# Side-chain replacements in a nanobody designed against a DnaB-like N-terminal domain

The binder covered a surface of short helices and adjoining loops, where exposed hydrophobic side chains lay among acidic ones, and extended onto the arginine-rich C-terminal stretch. The target was a DNA helicase DnaB-like N-terminal domain-containing protein from unclassified Acidobacteriota, possibly a single domain of it.

Target sequence: MPTREEILATEAKVLQAMCAGTPEGTVWDQGMLLLGAYPFQDVIHQLIFDTLQEINTDLPAVIRQQLAARLTRKGFPAVDTEKFLAASVLAGEEAVALMKKLREWSRGEVRPDATVR

Starting nanobody (VHH, 117 residues): QVQLQESGGGLVQPGGSLRLSCAASGSISNFNGVGWYRQAPGKQREPVAISIRGKRALYAEPVKGRFTISRDNAQNKVYLQMNSLKPEDTAVYYCWLKDKETGEISWGQGTQVTVSS

Backbone model:
Amino acid sequence: MPTREEILATEAKVLQAMCAGTPEGTVWDQGMLLLGAYPFQDVIHQLIFDTLQEINTDLPAVIRQQLAARLTRKGFPAVDTEKFLAASVLAGEEAVALMKKLREWSRGEVRPDATVR
Amino acid sequence: QVQLQESGGGLVQPGGSLRLSCAASGSISNFNGVGWYRQAPGKQREPVAISIRGKRALYAEPVKGRFTISRDNAQNKVYLQMNSLKPEDTAVYYCWLKDKETGEISWGQGTQVTVSS
């Protein structure tokens, strides 16, 4: 079973890879597919992921220009974005494997919001 | 609060096609992402497809080339066209949206797809 520290470190590595890309290129599309409904355990991690969806681009230069500004407009000017914008050393395949691991560790827990009965 | 209703499921033979619809009670043009998950008996819910505003559609590997997600913003509907269906595609299919402002995910009730000879 993963520790909370392992989960949070893995979340940070995945977000860094999505923000800055990997040496082989971007994994933003894969992150959106695999983690679109994943419940990040760290509140700041969830905020960064949601902001990446709003920016809606896989271009690291655009993400770098917009991430802190968008967080400020959302009311979170103190978020330290630089650690997520630093170059990722993960291979693209490794980043995707970590995304899948996060889903496995959460047991695919998403809240089905059934309104019918 | 957006409410979602899926339709279009049913029983189909292998190689057949189905088109799933998801009707939203509000505008889908204001959401960061809309997508489909599926859940087979005894398995965790898994992503199938996502449509990101201003981005191309993304698909899970097992359905690439066979399924197509689309949206009709004017009708507030999301579709999943499923071609060349296989028994492995048997599952309950759920649509979801993520609210741009709150980050909340709304889920539909699910529609059963059964692929069997």

All structures, and the effect of every sequence change, were computed rather than measured. Numbering is sequential along each chain and follows no antibody scheme.

Initially, the binder's CDR2 lay over target W28, D29, M32 and L33, while CDR1 and CDR3 reached target D50, Q53 and E54. The binder's framework met target A37 and the C-terminal stretch.

(1) R53K/Y59V/K98D ranked far worse than the starting design, which remained the running best. Binder K98, in CDR3, had formed a salt bridge with target D50 and a hydrogen bond with target Q53. In CDR2, R53 had bonded through its backbone to target N56, and Y59 had grazed target L33. The variant could not be placed reliably. Repulsion between the new aspartate and target D50 was a plausible cause, although K98D was not tested alone.

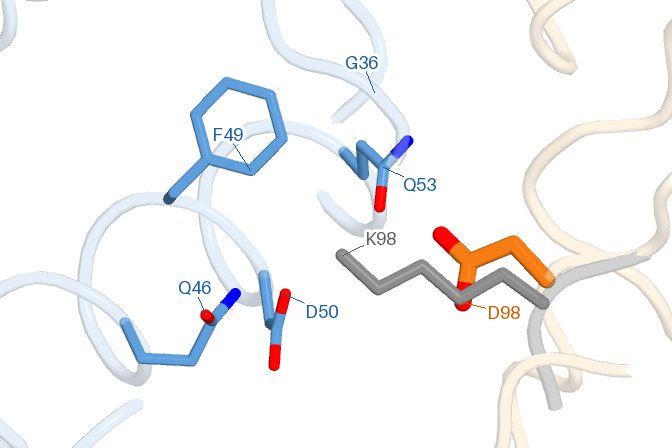
K98D laid onto the earlier pose, with the old side chain gray, the new one orange and target residues, including D50 and Q53, blue. The close-ups each come from a single predicted structure, whose polar contacts are dashed; some don't hold up in repeat predictions, and the text doesn't count them.

(2) N32S left the ranking about the same and was not kept. The CDR1 asparagine had rested against target Q53 and E54, whereas serine hydrogen-bonded to Q53. Binder K98 lost its own bond to that glutamine, so one polar contact may have offset another. Binder Q44 also parted from target R107.

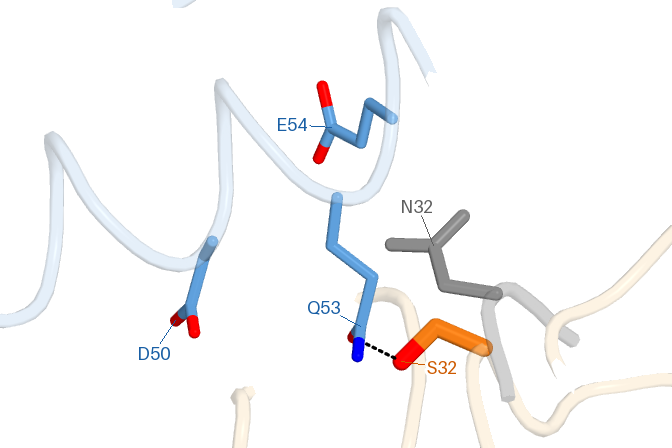
N32S beside target D50, Q53 and E54.

(3) G54F was expected to have little effect on affinity and was set aside. The CDR2 glycine had scarcely reached target N56, and phenylalanine packed against it. The site evidently had room for a ring, but covering a polar loop residue seemed to offer little.

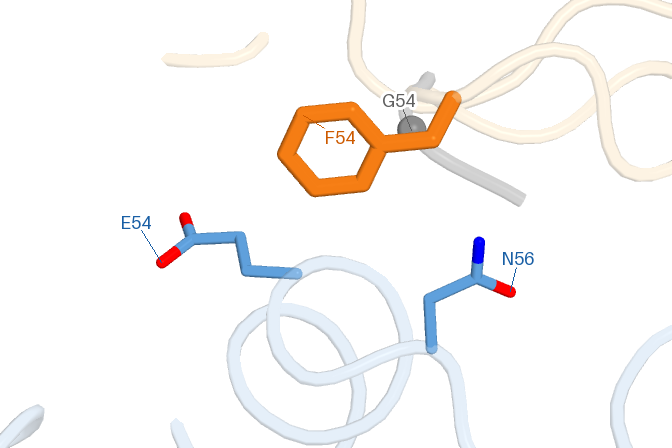
G54F near target E54 and N56, with the old binder laid onto the new pose.

(4) G33A ranked far better and became the running best. This CDR1 glycine had made no persistent target contact, alanine only brushed target Q53, and binder K98 lost its hydrogen bond to that residue. The contacts did not explain the gain. Alanine restricts the backbone more than glycine does and may have steadied the loop.

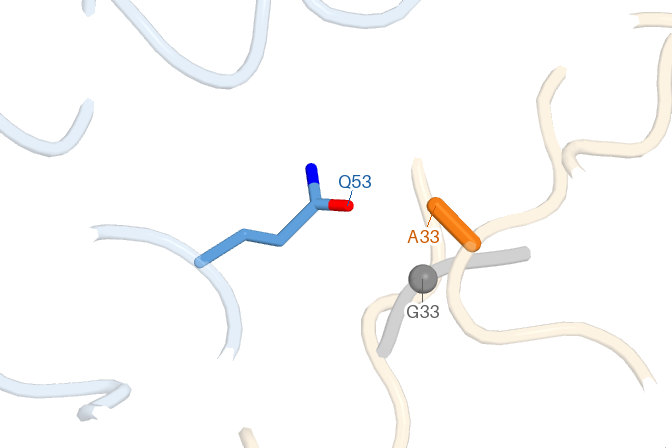
G33A next to target Q53.

(5) I50V/I52Y/Y59A was expected to reduce affinity greatly and was discarded. At binder position 50, the shorter valine kept target L33 but lost M32. Tyrosine at 52 gave up target W28, packing against M32 and Q53 and hydrogen-bonding to the M32 backbone. Binder position 59 stayed marginal. Elsewhere, binder R56 gained a salt bridge to target D58, and binder L58 reached target M32. Poorer coverage of the hydrophobic patch may have outweighed these additions.

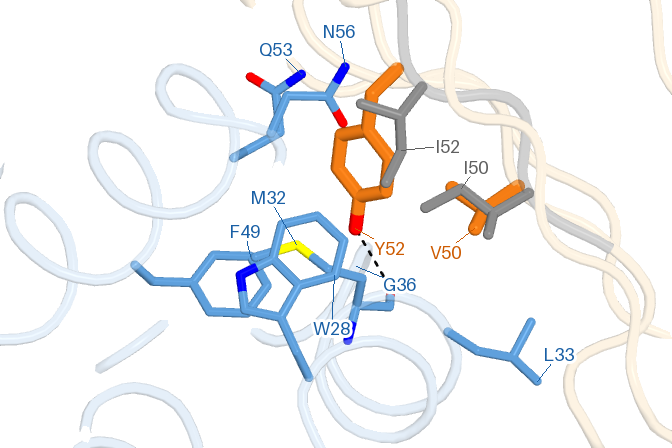
I52Y and I50V with target W28, M32, L33 and Q53.

(6) N32L/L58I/K98G ranked far worse, leaving the running best unchanged. Binder N32 had lightly touched target Q53 and E54, binder L58 had lain against target D29, and binder K98 had paired with target D50. No dependable pose emerged for the variant. Glycine would remove that salt bridge and could loosen CDR3, but its share of the loss was not isolated.

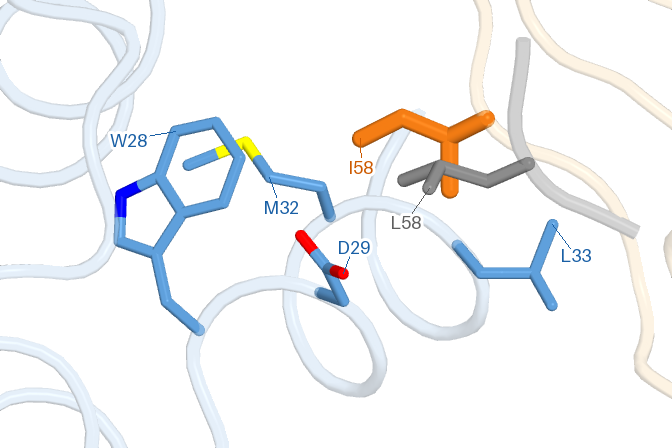
L58I near target W28, D29, M32 and L33.

(7) L58N was expected to enhance affinity and was carried forward with G33A. Where the CDR2 leucine had pressed against target D29, asparagine hydrogen-bonded to its backbone and packed against target L33. A neutral amide probably suited this acidic edge of the hydrophobic patch better. Farther away, binder Q1 and Q44 reached target T115 and G108, respectively, binder W96 left target A37, and binder K98 approached the likewise positive target R111.

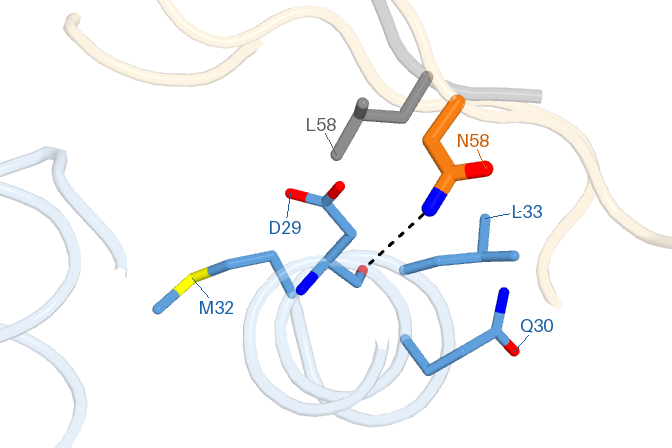
L58N with target D29, Q30, M32 and L33.

(8) N32L ranked about level with the running best and was not retained. The binder's asparagine, by then hydrogen-bonded to the backbone of target Q53, gave way to a leucine lying against Q53 and E54. This tolerance suggested that the loss in variant 6 had come mainly from its other replacements.

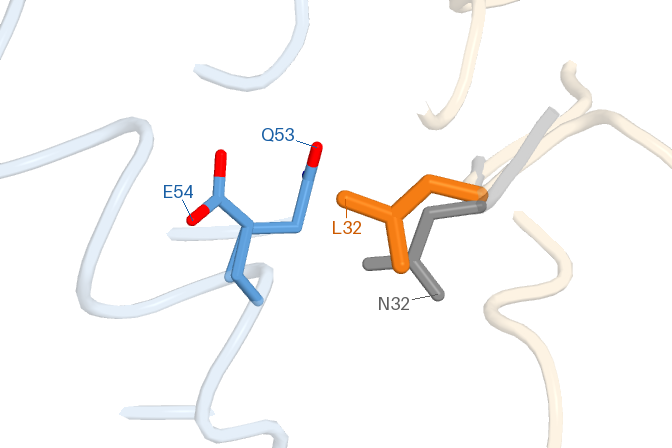
N32L beside target Q53 and E54.

(9) S29F/I52L/K98Y ranked better, and all three replacements entered the running best. Binder Y98 gave up the lysine's salt bridge to target D50 and hydrogen bond to Q53, instead lying across D50, Q53 and E54 and bonding to E54. It also removed a positive charge near target R111. Binder L52 kept target W28 and M32 but not Q53, while binder position 29 made no lasting contact before or after. Binder A33 and K100 now packed against target Q53 and E54, respectively, and binder E104 formed a salt bridge with target R117, although binder N58 lost its hydrogen bond. The tyrosine offered the most visible explanation, but the gain could be assigned only to the set.

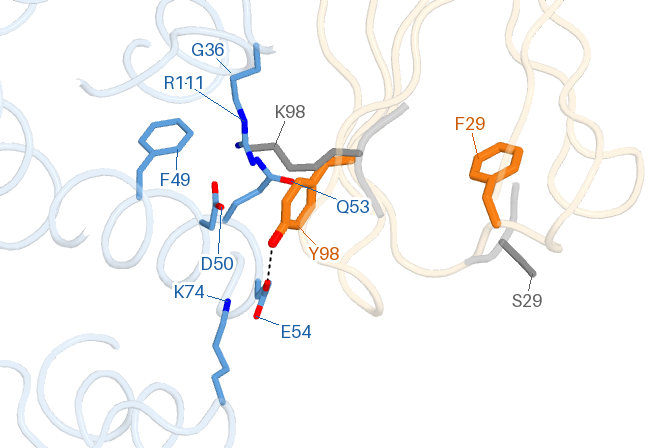
K98Y and S29F with target residues including D50, Q53, E54 and R111.

(10) N58L/Y98K/K100P was expected to reduce affinity and was dropped. Binder position 58 touched target D29 with either side chain. The restored K98 paired with target D50 and bonded to the backbone of target G36, but lacked the tyrosine's broad packing, and proline at 100 lost target E54. The binder shifted: its R56 gained a bond to the backbone of target N56, while its Q1, A33 and Y37 lost contacts. The result agreed with variants 7 and 9, though proline may also have distorted CDR3.

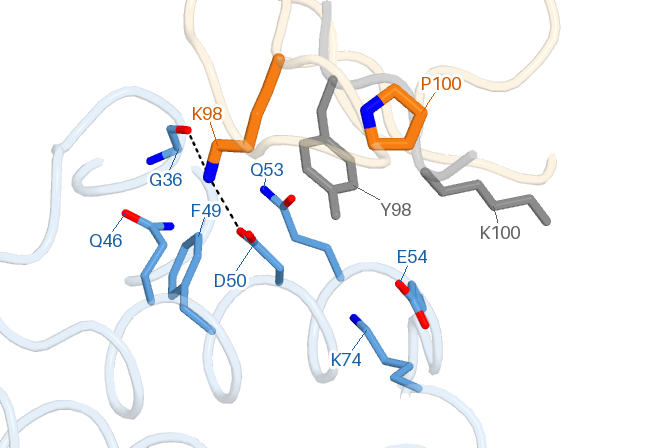
Y98K and K100P with target G36, D50, Q53 and E54.

(11) With A33N, the ranking was essentially unchanged, and alanine stayed. Asparagine only skimmed target Q53, against which alanine had packed, and binder N58 regained its bond to the backbone of target D29. This fitted the idea that leaving glycine behind mattered more at position 33 than any particular contact.

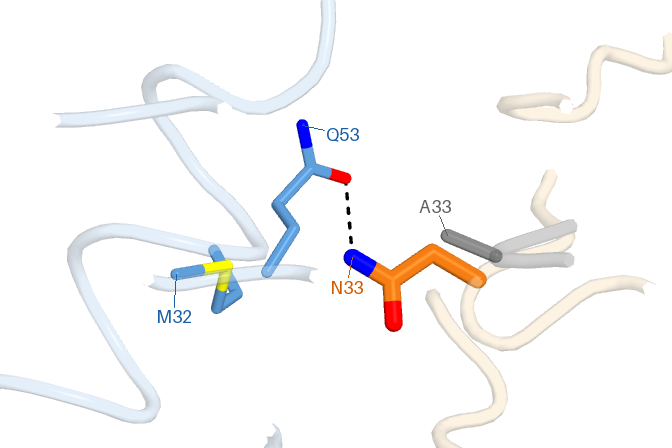
A33N near target M32 and Q53.

(12) N58D ranked far worse and was rejected. The binder's asparagine had sat against target D29, and with aspartate the complex had no reliable arrangement. Because the two side chains are almost the same size, the likeliest cause was repulsion between neighboring carboxylates.

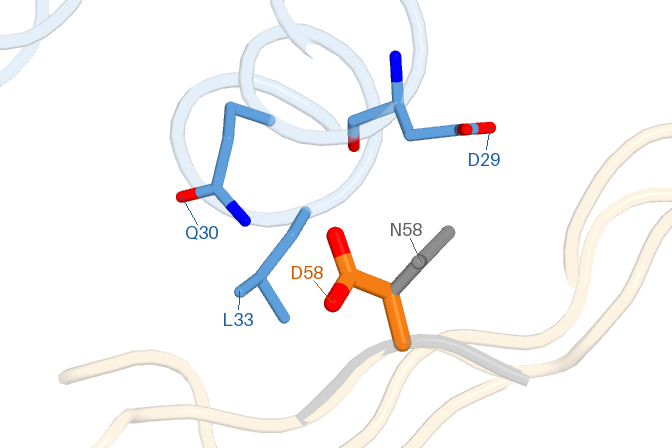
N58D laid onto the earlier pose, with target D29, Q30 and L33.

(13) K55E was expected to leave affinity much as it was and was not adopted. This CDR2 lysine had initially touched target W28 and formed salt bridges with target D29 and D58, but it had no stable contact in the running best. Glutamate made none either, which probably explained why the charge reversal was tolerated. The hydrogen bond from binder N58 to target D29 reappeared, again without evident benefit.

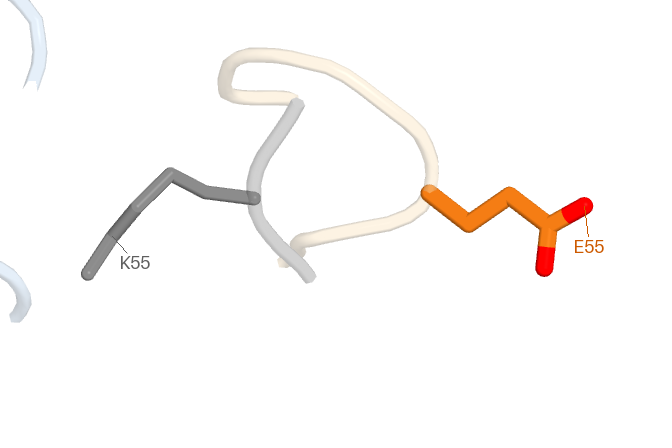
K55E, with the old binder laid onto the new pose and no target residue near enough to draw.

(14) R53N ranked about the same, so arginine was retained. Both residues hydrogen-bonded to target N56 through the binder's backbone, an interaction that presumably depended little on the side chain. Binder A33 added a backbone bond to target Q53.

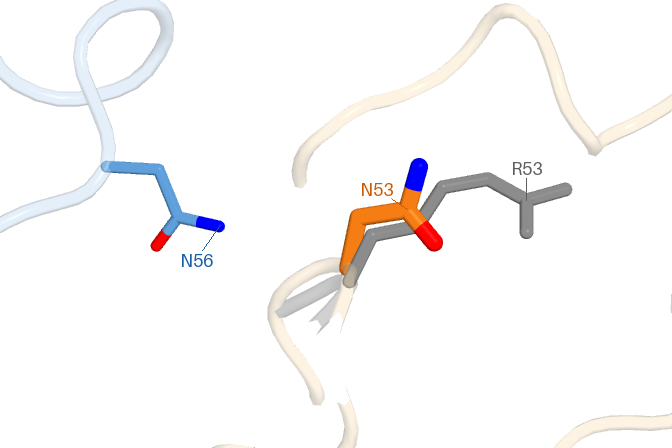
R53N beside target N56.

(15) For A33Y/L52Y/Y59L, a large reduction in affinity was expected, and the running best stood. Binder A33 had fitted against target Q53 and binder L52 against target W28 and M32, with binder Y59 at the fringe of target L33. The variant gave no trustworthy pose. The added rings may have crowded the interface. However, Y59 had also been replaced in variants 1 and 5, so a structural role for it could not be excluded.

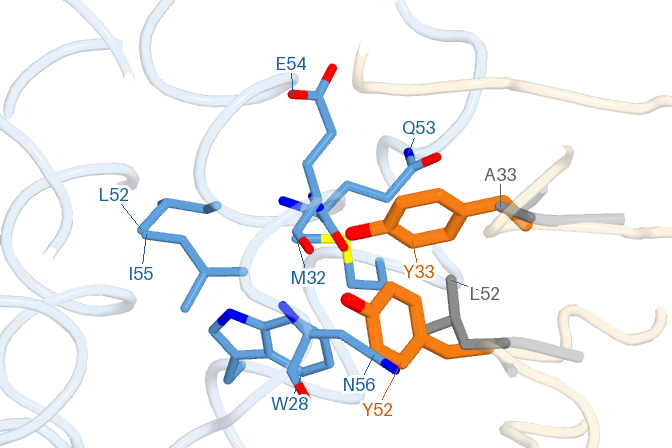
L52Y and A33Y laid onto the earlier pose, with target W28, M32, Q53 and N56.

(16) I105L made no appreciable difference to the ranking and was not kept. Like isoleucine, leucine at this CDR3 position packed against target A37 and R111 and shared a main-chain hydrogen bond with target A114. The branching of the side chain appeared unimportant.

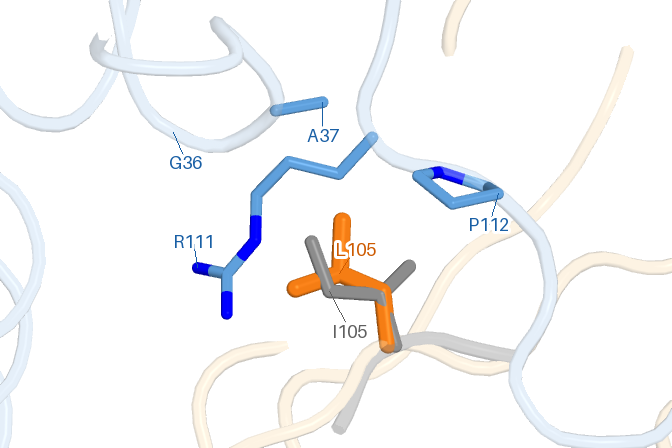
I105L with target G36, A37, R111 and P112.

(17) L52I/W96N/Y98D ranked far worse and was discarded. Binder L52 had covered target W28 and M32, binder W96 had lain over target G36, and binder Y98 had spanned target D50, Q53 and E54. The variant's placement was too uncertain to interpret. Isoleucine had served at 52 before, so the lost aromatic rings and a carboxylate facing acidic residues, as in variant 1, were likelier causes.

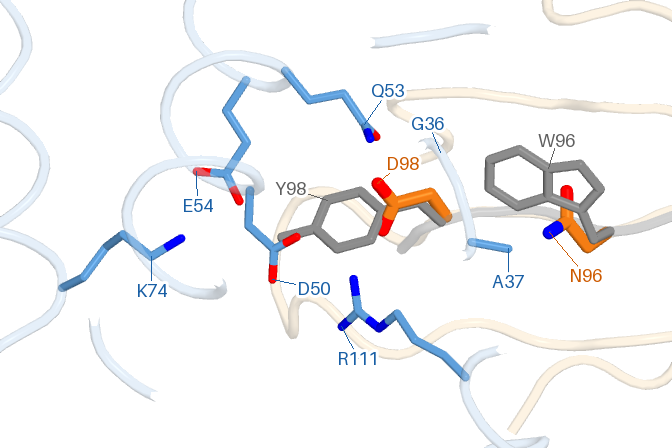
Y98D and W96N laid onto the earlier pose, with target G36, D50, Q53 and E54.

The best design overall was variant 9, which carried S29F/G33A/I52L/L58N/K98Y. It ranked far better than the starting design, and its interface was predicted with confidence.

Final sequence: QVQLQESGGGLVQPGGSLRLSCAASGSIFNFNAVGWYRQAPGKQREPVAISLRGKRANYAEPVKGRFTISRDNAQNKVYLQMNSLKPEDTAVYYCWLYDKETGEISWGQGTQVTVSS

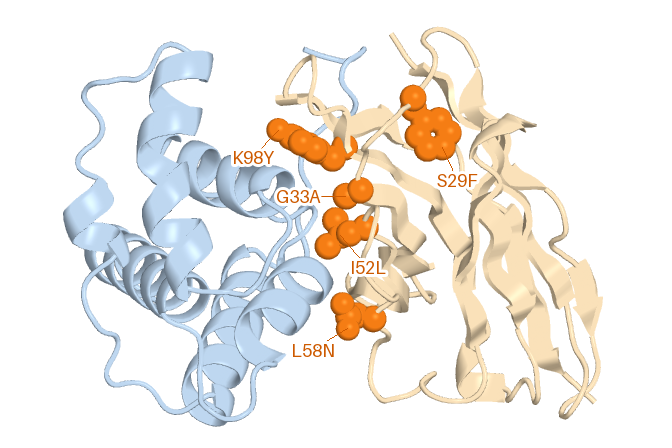
The whole final complex, with the target pale blue, the binder pale orange and side chains that differ from the start as orange spheres.

Taken together, the predictions favored medium-sized aliphatic residues at binder positions 50 and 52, covering target W28, M32 and L33, and a neutral amide at binder 58, beside target D29. At binder 33 they strongly preferred alanine to glycine, with asparagine about as good as alanine. Tyrosine at binder 98, across target D50, Q53 and E54, belonged to the best combination but was never tested alone. Binder W96 covered target G36, and either isoleucine or leucine at 105 suited target A37 and R111. The binder's framework residues Y37, Q44, R45, P47 and W107 carried much of the remaining interface and were never varied.

Binder positions 32, 53, 54 and 55 tolerated the single replacements tried, without predicted gain. The clearest feature to avoid was a negative charge facing the target's acidic residues, at binder 58 and probably at 98. The predictions also disfavored combinations that put tyrosine at binder 33 or 52, shortened I50, introduced glycine at 98 or proline at 100, or removed Y59 or W96.